Designing an antibody Fv against phage PVL protein

The target is phage PVL protein from an unclassified Sepunavirus, possibly a single domain of it: MVKIKRKIEMALPELIEYVWKNNIKEKTFYSNLDNSCVRFNRFQTVFIDDPINKDETFTVEVEEEITEKTKLDSVLEIYTNLDYTKSKFPDIHKSVSINDILGYTSNRIVTKCIYLVNEDDTMTLIWKDGELVK

The starting Fv, with its heavy chain (HC) and light chain (LC) each numbered sequentially, is: VH: EVQLVQSGAEVKKPGESLKISCKGSGYTFTDYLIGWVRQMPGKGLEWMGIIDPDDSDARYSPSFQGQVTISADKSISTAYLQWSSLKASDTAMYYCARLRLPTTSYDFWGQGTLVTVSS VL: DIQMTQSPSSLSASVGDRVTITCRASQSIRRFLNWYQQKPGKAPKLLIYAASSLQSGVPSRFSGSGSGTDFTLTISSLQPEDFATYYCQQSLSLPITFGQGTKVEVK

All structures and outcomes here come from computational prediction, not measurement.

Following LC p.Leu92His and HC p.Pro102Met in round 1, the target is predicted to be bound about as well as before. LC His92, in CDR-L3, keeps a backbone hydrogen bond to the target's Asn81 (residues without a chain label are always the target's). It trades packing on Ile109 for packing on Arg108 and a hydrogen bond to Ser106. In CDR-H3, HC Met102 retains Pro90 but loses Phe89. Gains and losses may cancel, and the starting design remains the parent sequence.

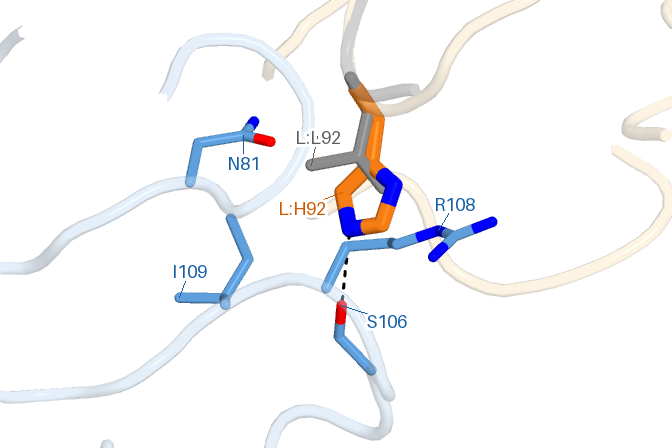
LC p.Leu92His beside Asn81, Ser106, Arg108 and Ile109, with the old side chain gray, the new one orange and target residues blue. In every panel, a dashed line is a polar contact in that particular model; the text goes by what most predictions agree on, which may be fewer bonds.

In round 2, LC p.Arg31Lys and LC p.Ile96Val hardly alter predicted binding. In CDR-L1, position 31 gives up its salt bridge to Asp91, suggesting that this pairing is dispensable. Position 96 only grazes Tyr84 with either side chain, and LC Ser91 loses its backbone hydrogen bond to that tyrosine. Neither substitution is kept.

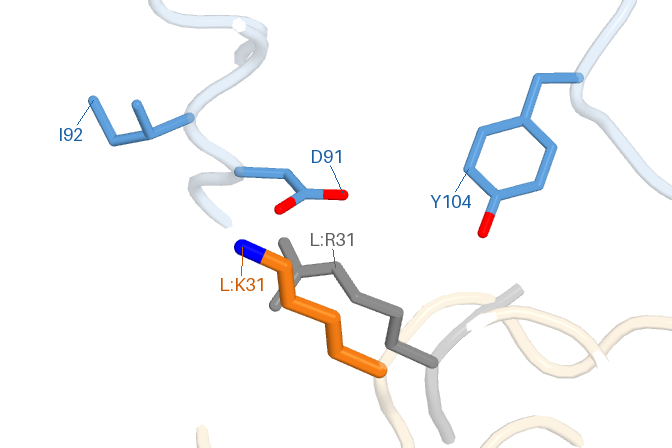
LC p.Arg31Lys with Asp91, Ile92 and Tyr104.

In round 3's variant, LC p.Leu92Phe with LC p.Ser93Leu, modelled recognition of the target is better. LC Phe92 preserves the Asn81 and Ile109 contacts, while LC Leu93 lies against Arg108, which serine scarcely reached. Arginine's long hydrocarbon stem can make a good partner for leucine. LC Leu94 also gains a backbone hydrogen bond to Arg108, and CDR-L1 adds packing on Tyr79 and Phe89. This becomes the parent sequence.

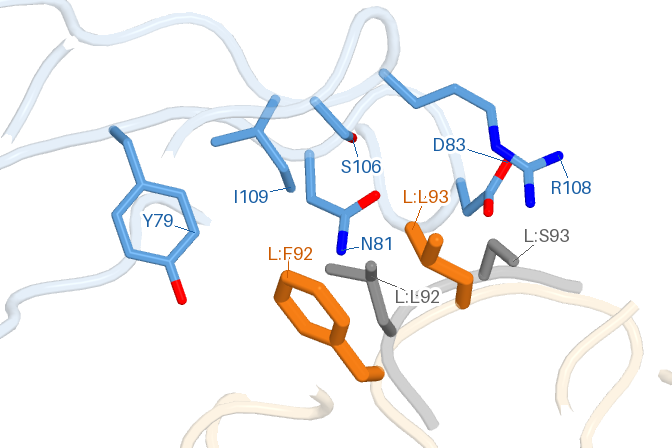
LC p.Leu92Phe and LC p.Ser93Leu with Tyr79, Asn81, Asp83, Arg108 and Ile109.

With HC p.Arg59Tyr, LC p.Ser91Gln and LC p.Phe92Tyr, round 4 likely ranks far below the parent sequence as a binder. Previously, the two LC positions made backbone hydrogen bonds to Tyr84 and Asn81, while HC Arg59 in CDR-H2 brushed Leu82 and Asp83. Crowding is possible, but the variant has no reliable modelled pose to show it. All three are dropped.

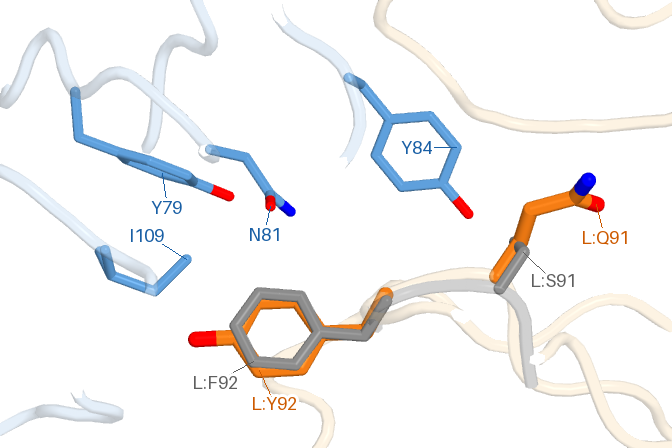
LC p.Phe92Tyr and LC p.Ser91Gln with Tyr79, Asn81, Tyr84 and Ile109.

Against the target, round 5's HC p.Leu99Tyr and LC p.Ser28Ala variant is predicted to perform far worse. The substitutions add bulk to CDR-H3 beside Tyr84 and remove the CDR-L1 hydroxyl at a position that hydrogen-bonded to Tyr104. The complex cannot be placed with confidence, so the cause stays open and the parent sequence stands.

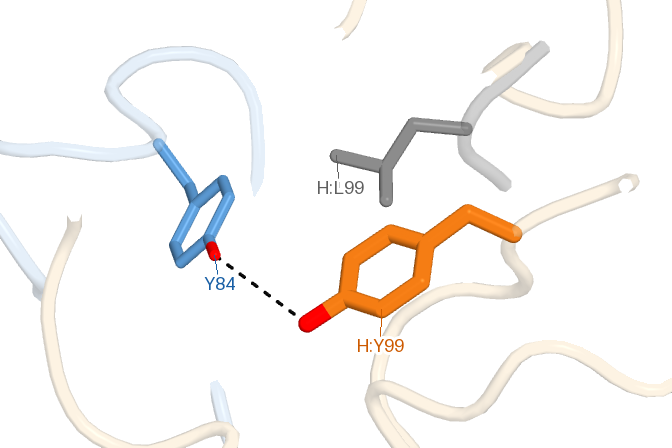
HC p.Leu99Tyr with Tyr84.

As a result of HC p.Pro53Met and LC p.Ser93Leu's reversal, LC p.Leu93Ser, computed affinity decreases in round 6. Serine gives up the packing on Arg108, while HC position 53 has no stable contact either way. The binder shifts, gaining contacts with Asp83, Thr85 and Ile109 but losing others, including HC Asp52's salt bridge to Lys86. The shorter side chain or a loosened CDR-H2 could be responsible, and neither is retained.

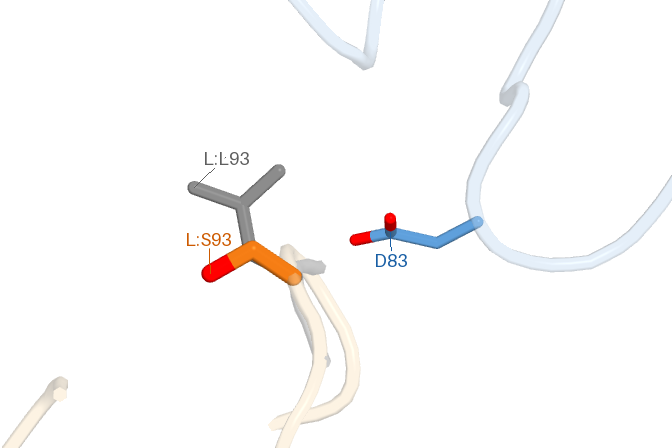
LC p.Leu93Ser near Asp83, with the old binder laid onto the new pose.

Following LC p.Arg31Lys and LC p.Phe32Lys in round 7, the target is expected to be bound better. Position 31 now makes no lasting contact as either residue. Position 32 exchanges packing on Phe89 for a salt bridge to Asp91, placing another positive charge at this acidic strand. That plausibly outweighs the loss of two CDR-L3 contacts with Arg108. Both substitutions enter the parent sequence.

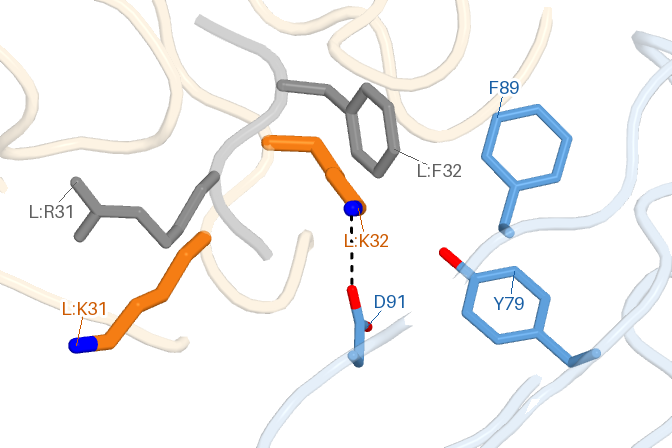
LC p.Phe32Lys and LC p.Arg31Lys with Tyr79, Phe89 and Asp91.

In round 8, HC p.Leu101Ile, LC p.Ser91Val and LC p.Leu94Phe boost predicted binding. HC Ile101 leaves Ser87 but still rests on Tyr84 and Phe89, and LC Val91 keeps the backbone bond to Tyr84. LC Phe94 packs on Asp83 and Tyr84 as leucine did, and both Arg108 contacts return. HC Thr104 loses Phe89, and LC Arg30 loses a hydrogen bond to Tyr104. A snugger nonpolar fit around Tyr84 may explain the gain, and all three are carried forward.

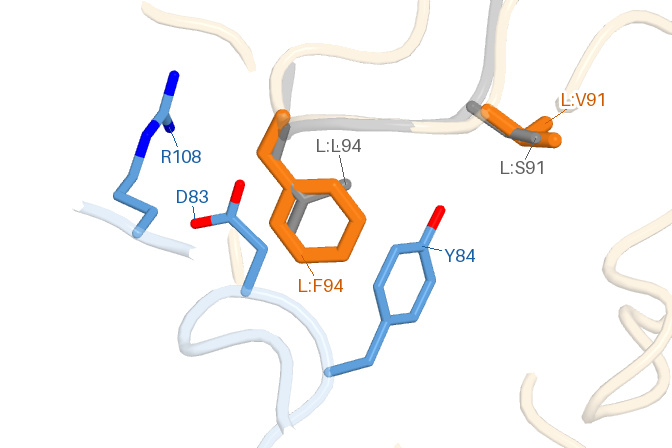
LC p.Leu94Phe and LC p.Ser91Val with Asp83, Tyr84 and Arg108.

In round 9's variant, HC p.Arg59His with LC p.Val91Trp, modelled recognition is far poorer. HC His59 and HC Leu33 now pack on Tyr84, but HC Ile101 and HC Thr104 no longer do, and LC Trp91 loses the backbone bond to it. Together with the glutamine in round 4, this suggests that LC position 91 has little room, although both rounds also change HC position 59. The parent sequence stays.

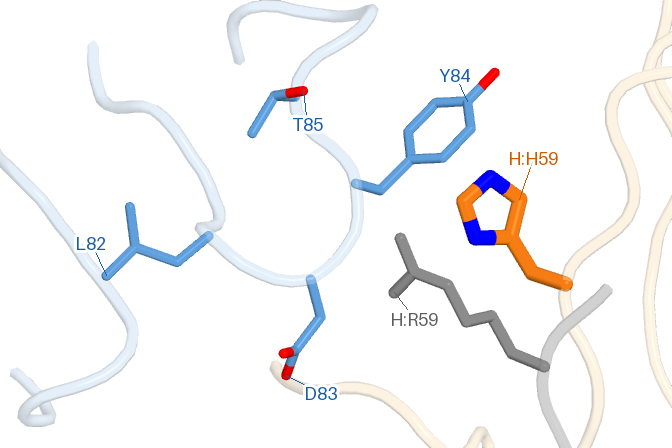
HC p.Arg59His with Leu82, Asp83, Tyr84 and Thr85.

With HC p.Pro102Glu and LC p.Arg30Gly, round 10 likely ranks far lower as a binder. Glycine forfeits salt bridges to both Glu77 and Asp91. Glutamate abandons proline's packing on Phe89 and Pro90, a nonpolar surface poorly suited to a charge. Either loss could matter, and both substitutions are discarded.

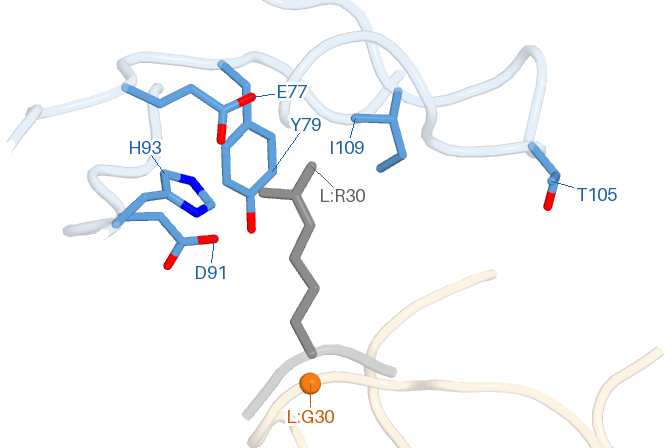
LC p.Arg30Gly with Glu77, Tyr79, Asp91 and Ile109.

Round 11's HC p.Thr104Asn and LC p.Phe94Ser variant is predicted to perform far worse against the target. Both original residues pack on Tyr84, and both replacements offer less nonpolar surface. Losing that cover is a reasonable explanation, though no trustworthy pose emerges to confirm it. The pair is set aside.

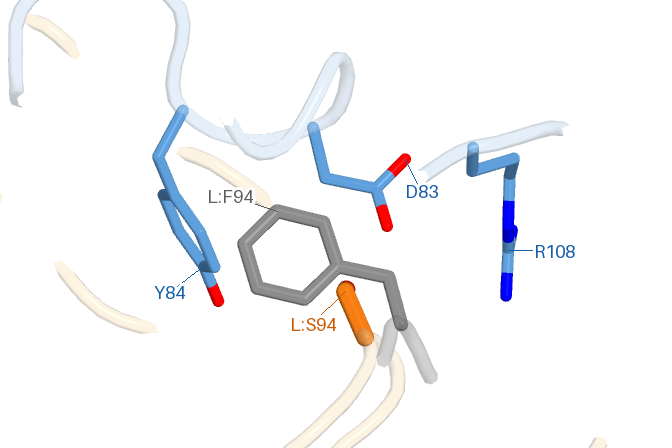
LC p.Phe94Ser with Asp83, Tyr84 and Arg108.

After HC p.Leu33Met and HC p.Asp57Asn in round 12, computed affinity holds. Methionine in CDR-H1 skims Tyr84 just as leucine does, and asparagine in CDR-H2 loses only glancing contact with Thr85 and Lys86. New salt bridges, from HC Asp54 to Lys86 and HC Arg59 to Asp83, bring no evident net benefit. The parent sequence is unchanged.

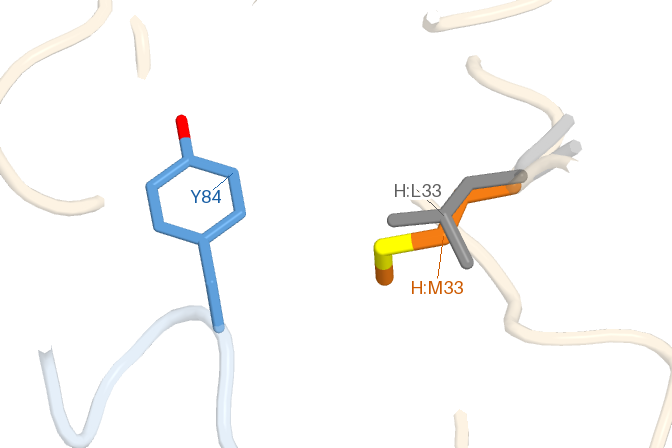
HC p.Leu33Met with Tyr84.

Following HC p.Asp55Glu and HC p.Arg59Pro in round 13, the target is predicted to be bound about equally well. Glutamate keeps the charge but not the Lys86 salt bridge, and proline sheds arginine's faint contacts. Contacts with Pro90 and Arg108 also lapse. This tolerance at HC position 59 points toward the LC substitutions in rounds 4 and 9, without proving it. Neither change is adopted.

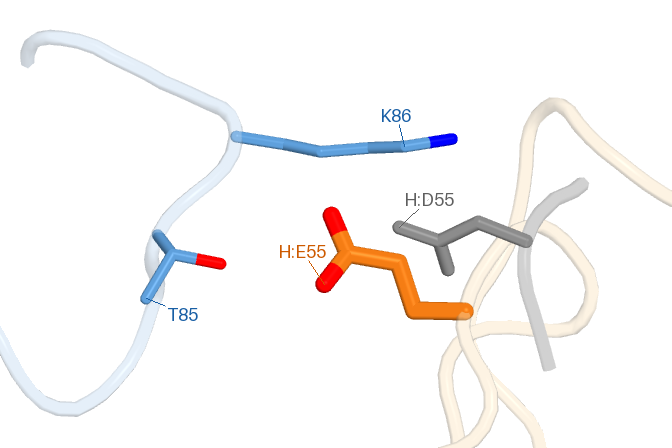
HC p.Asp55Glu with Thr85 and Lys86.

In round 14, HC p.Asp52Ile and HC p.Asp55Asn leave modelled binding essentially unaltered. Both aspartates' salt bridges to Lys86 disappear, while HC Ile52 packs on Thr85 and HC Arg59 hydrogen-bonds to the Asp83 backbone. These contacts may compensate, or the bridges may be worth little, as is common when water competes for the charges. The parent sequence is retained.

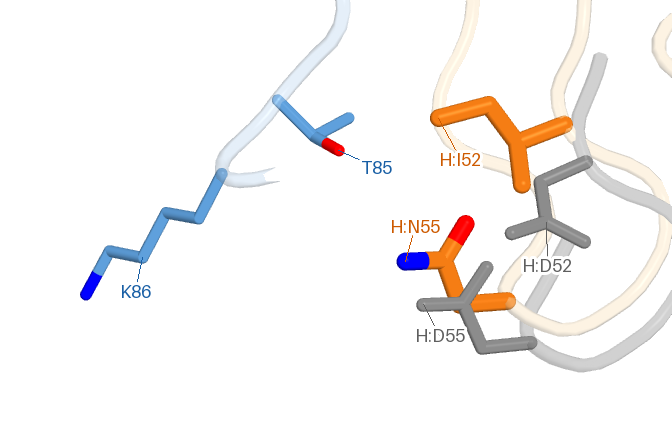
HC p.Asp52Ile and HC p.Asp55Asn with Thr85 and Lys86.

In round 15's variant, HC p.Ile101Gln with LC p.Arg30Ile, predicted recognition is poorer. HC Gln101 maintains packing on Tyr84 and Phe89 and adds a hydrogen bond to Ser87. LC Ile30 cannot form the salt bridges to Glu77 and Asp91. Echoing round 10, that lost charge is the likelier cause, and the variant is dropped.

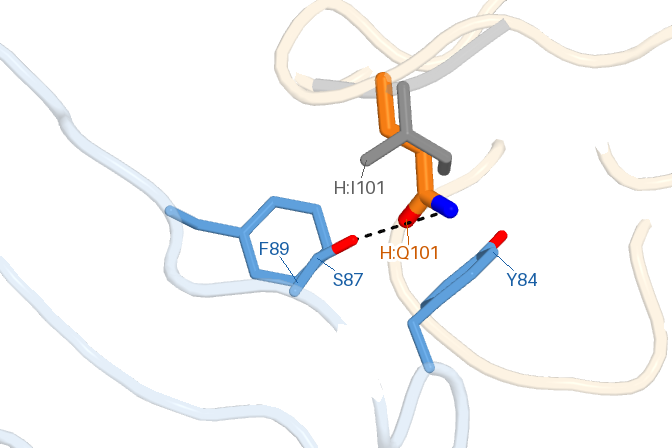
HC p.Ile101Gln with Tyr84, Ser87 and Phe89.

The best design overall is the round 8 sequence, which combines the substitutions from rounds 3, 7 and 8. It is predicted to bind far better than the start, with moderate confidence in its interface: VH: EVQLVQSGAEVKKPGESLKISCKGSGYTFTDYLIGWVRQMPGKGLEWMGIIDPDDSDARYSPSFQGQVTISADKSISTAYLQWSSLKASDTAMYYCARLRIPTTSYDFWGQGTLVTVSS VL: DIQMTQSPSSLSASVGDRVTITCRASQSIRKKLNWYQQKPGKAPKLLIYAASSLQSGVPSRFSGSGSGTDFTLTISSLQPEDFATYYCQQVFLFPITFGQGTKVEVK

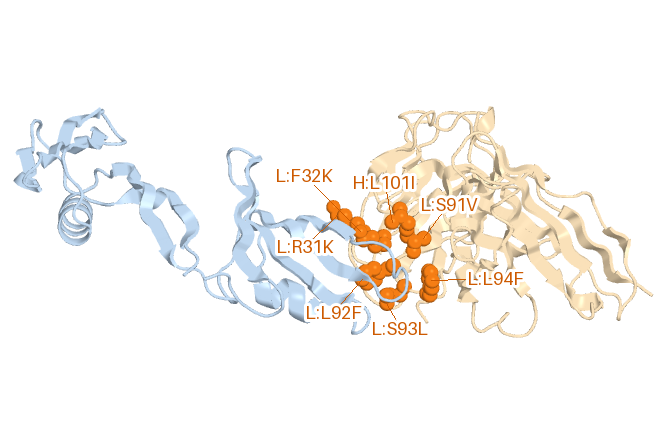
The final complex, with the target pale blue, the binder pale orange and side chains that differ from the start as orange spheres.

The predictions favor nonpolar cover for Tyr84, Phe89 and Pro90, supplied by HC Ile101, HC Pro102, HC Thr104 and LC Phe94. They also favor positive charge facing Glu77 and Asp91, from LC Arg30 and LC Lys32, the latter also hydrogen-bonding to Tyr79. CDR-L3 fares best with compact LC Val91 followed by larger hydrophobic residues, with LC Phe92 on Ile109, LC Leu93 on Arg108, and backbone hydrogen bonds to Asn81, Asp83, Tyr84 and Arg108. The CDR-H2 salt bridges to Lys86 appear replaceable.

Because substitutions always come in groups, each residue's share is an inference. With that caution, the predictions argue against bulk at LC position 91, an uncharged residue at LC position 30, a small polar residue at LC position 93 or 94, and negative charge at HC position 102.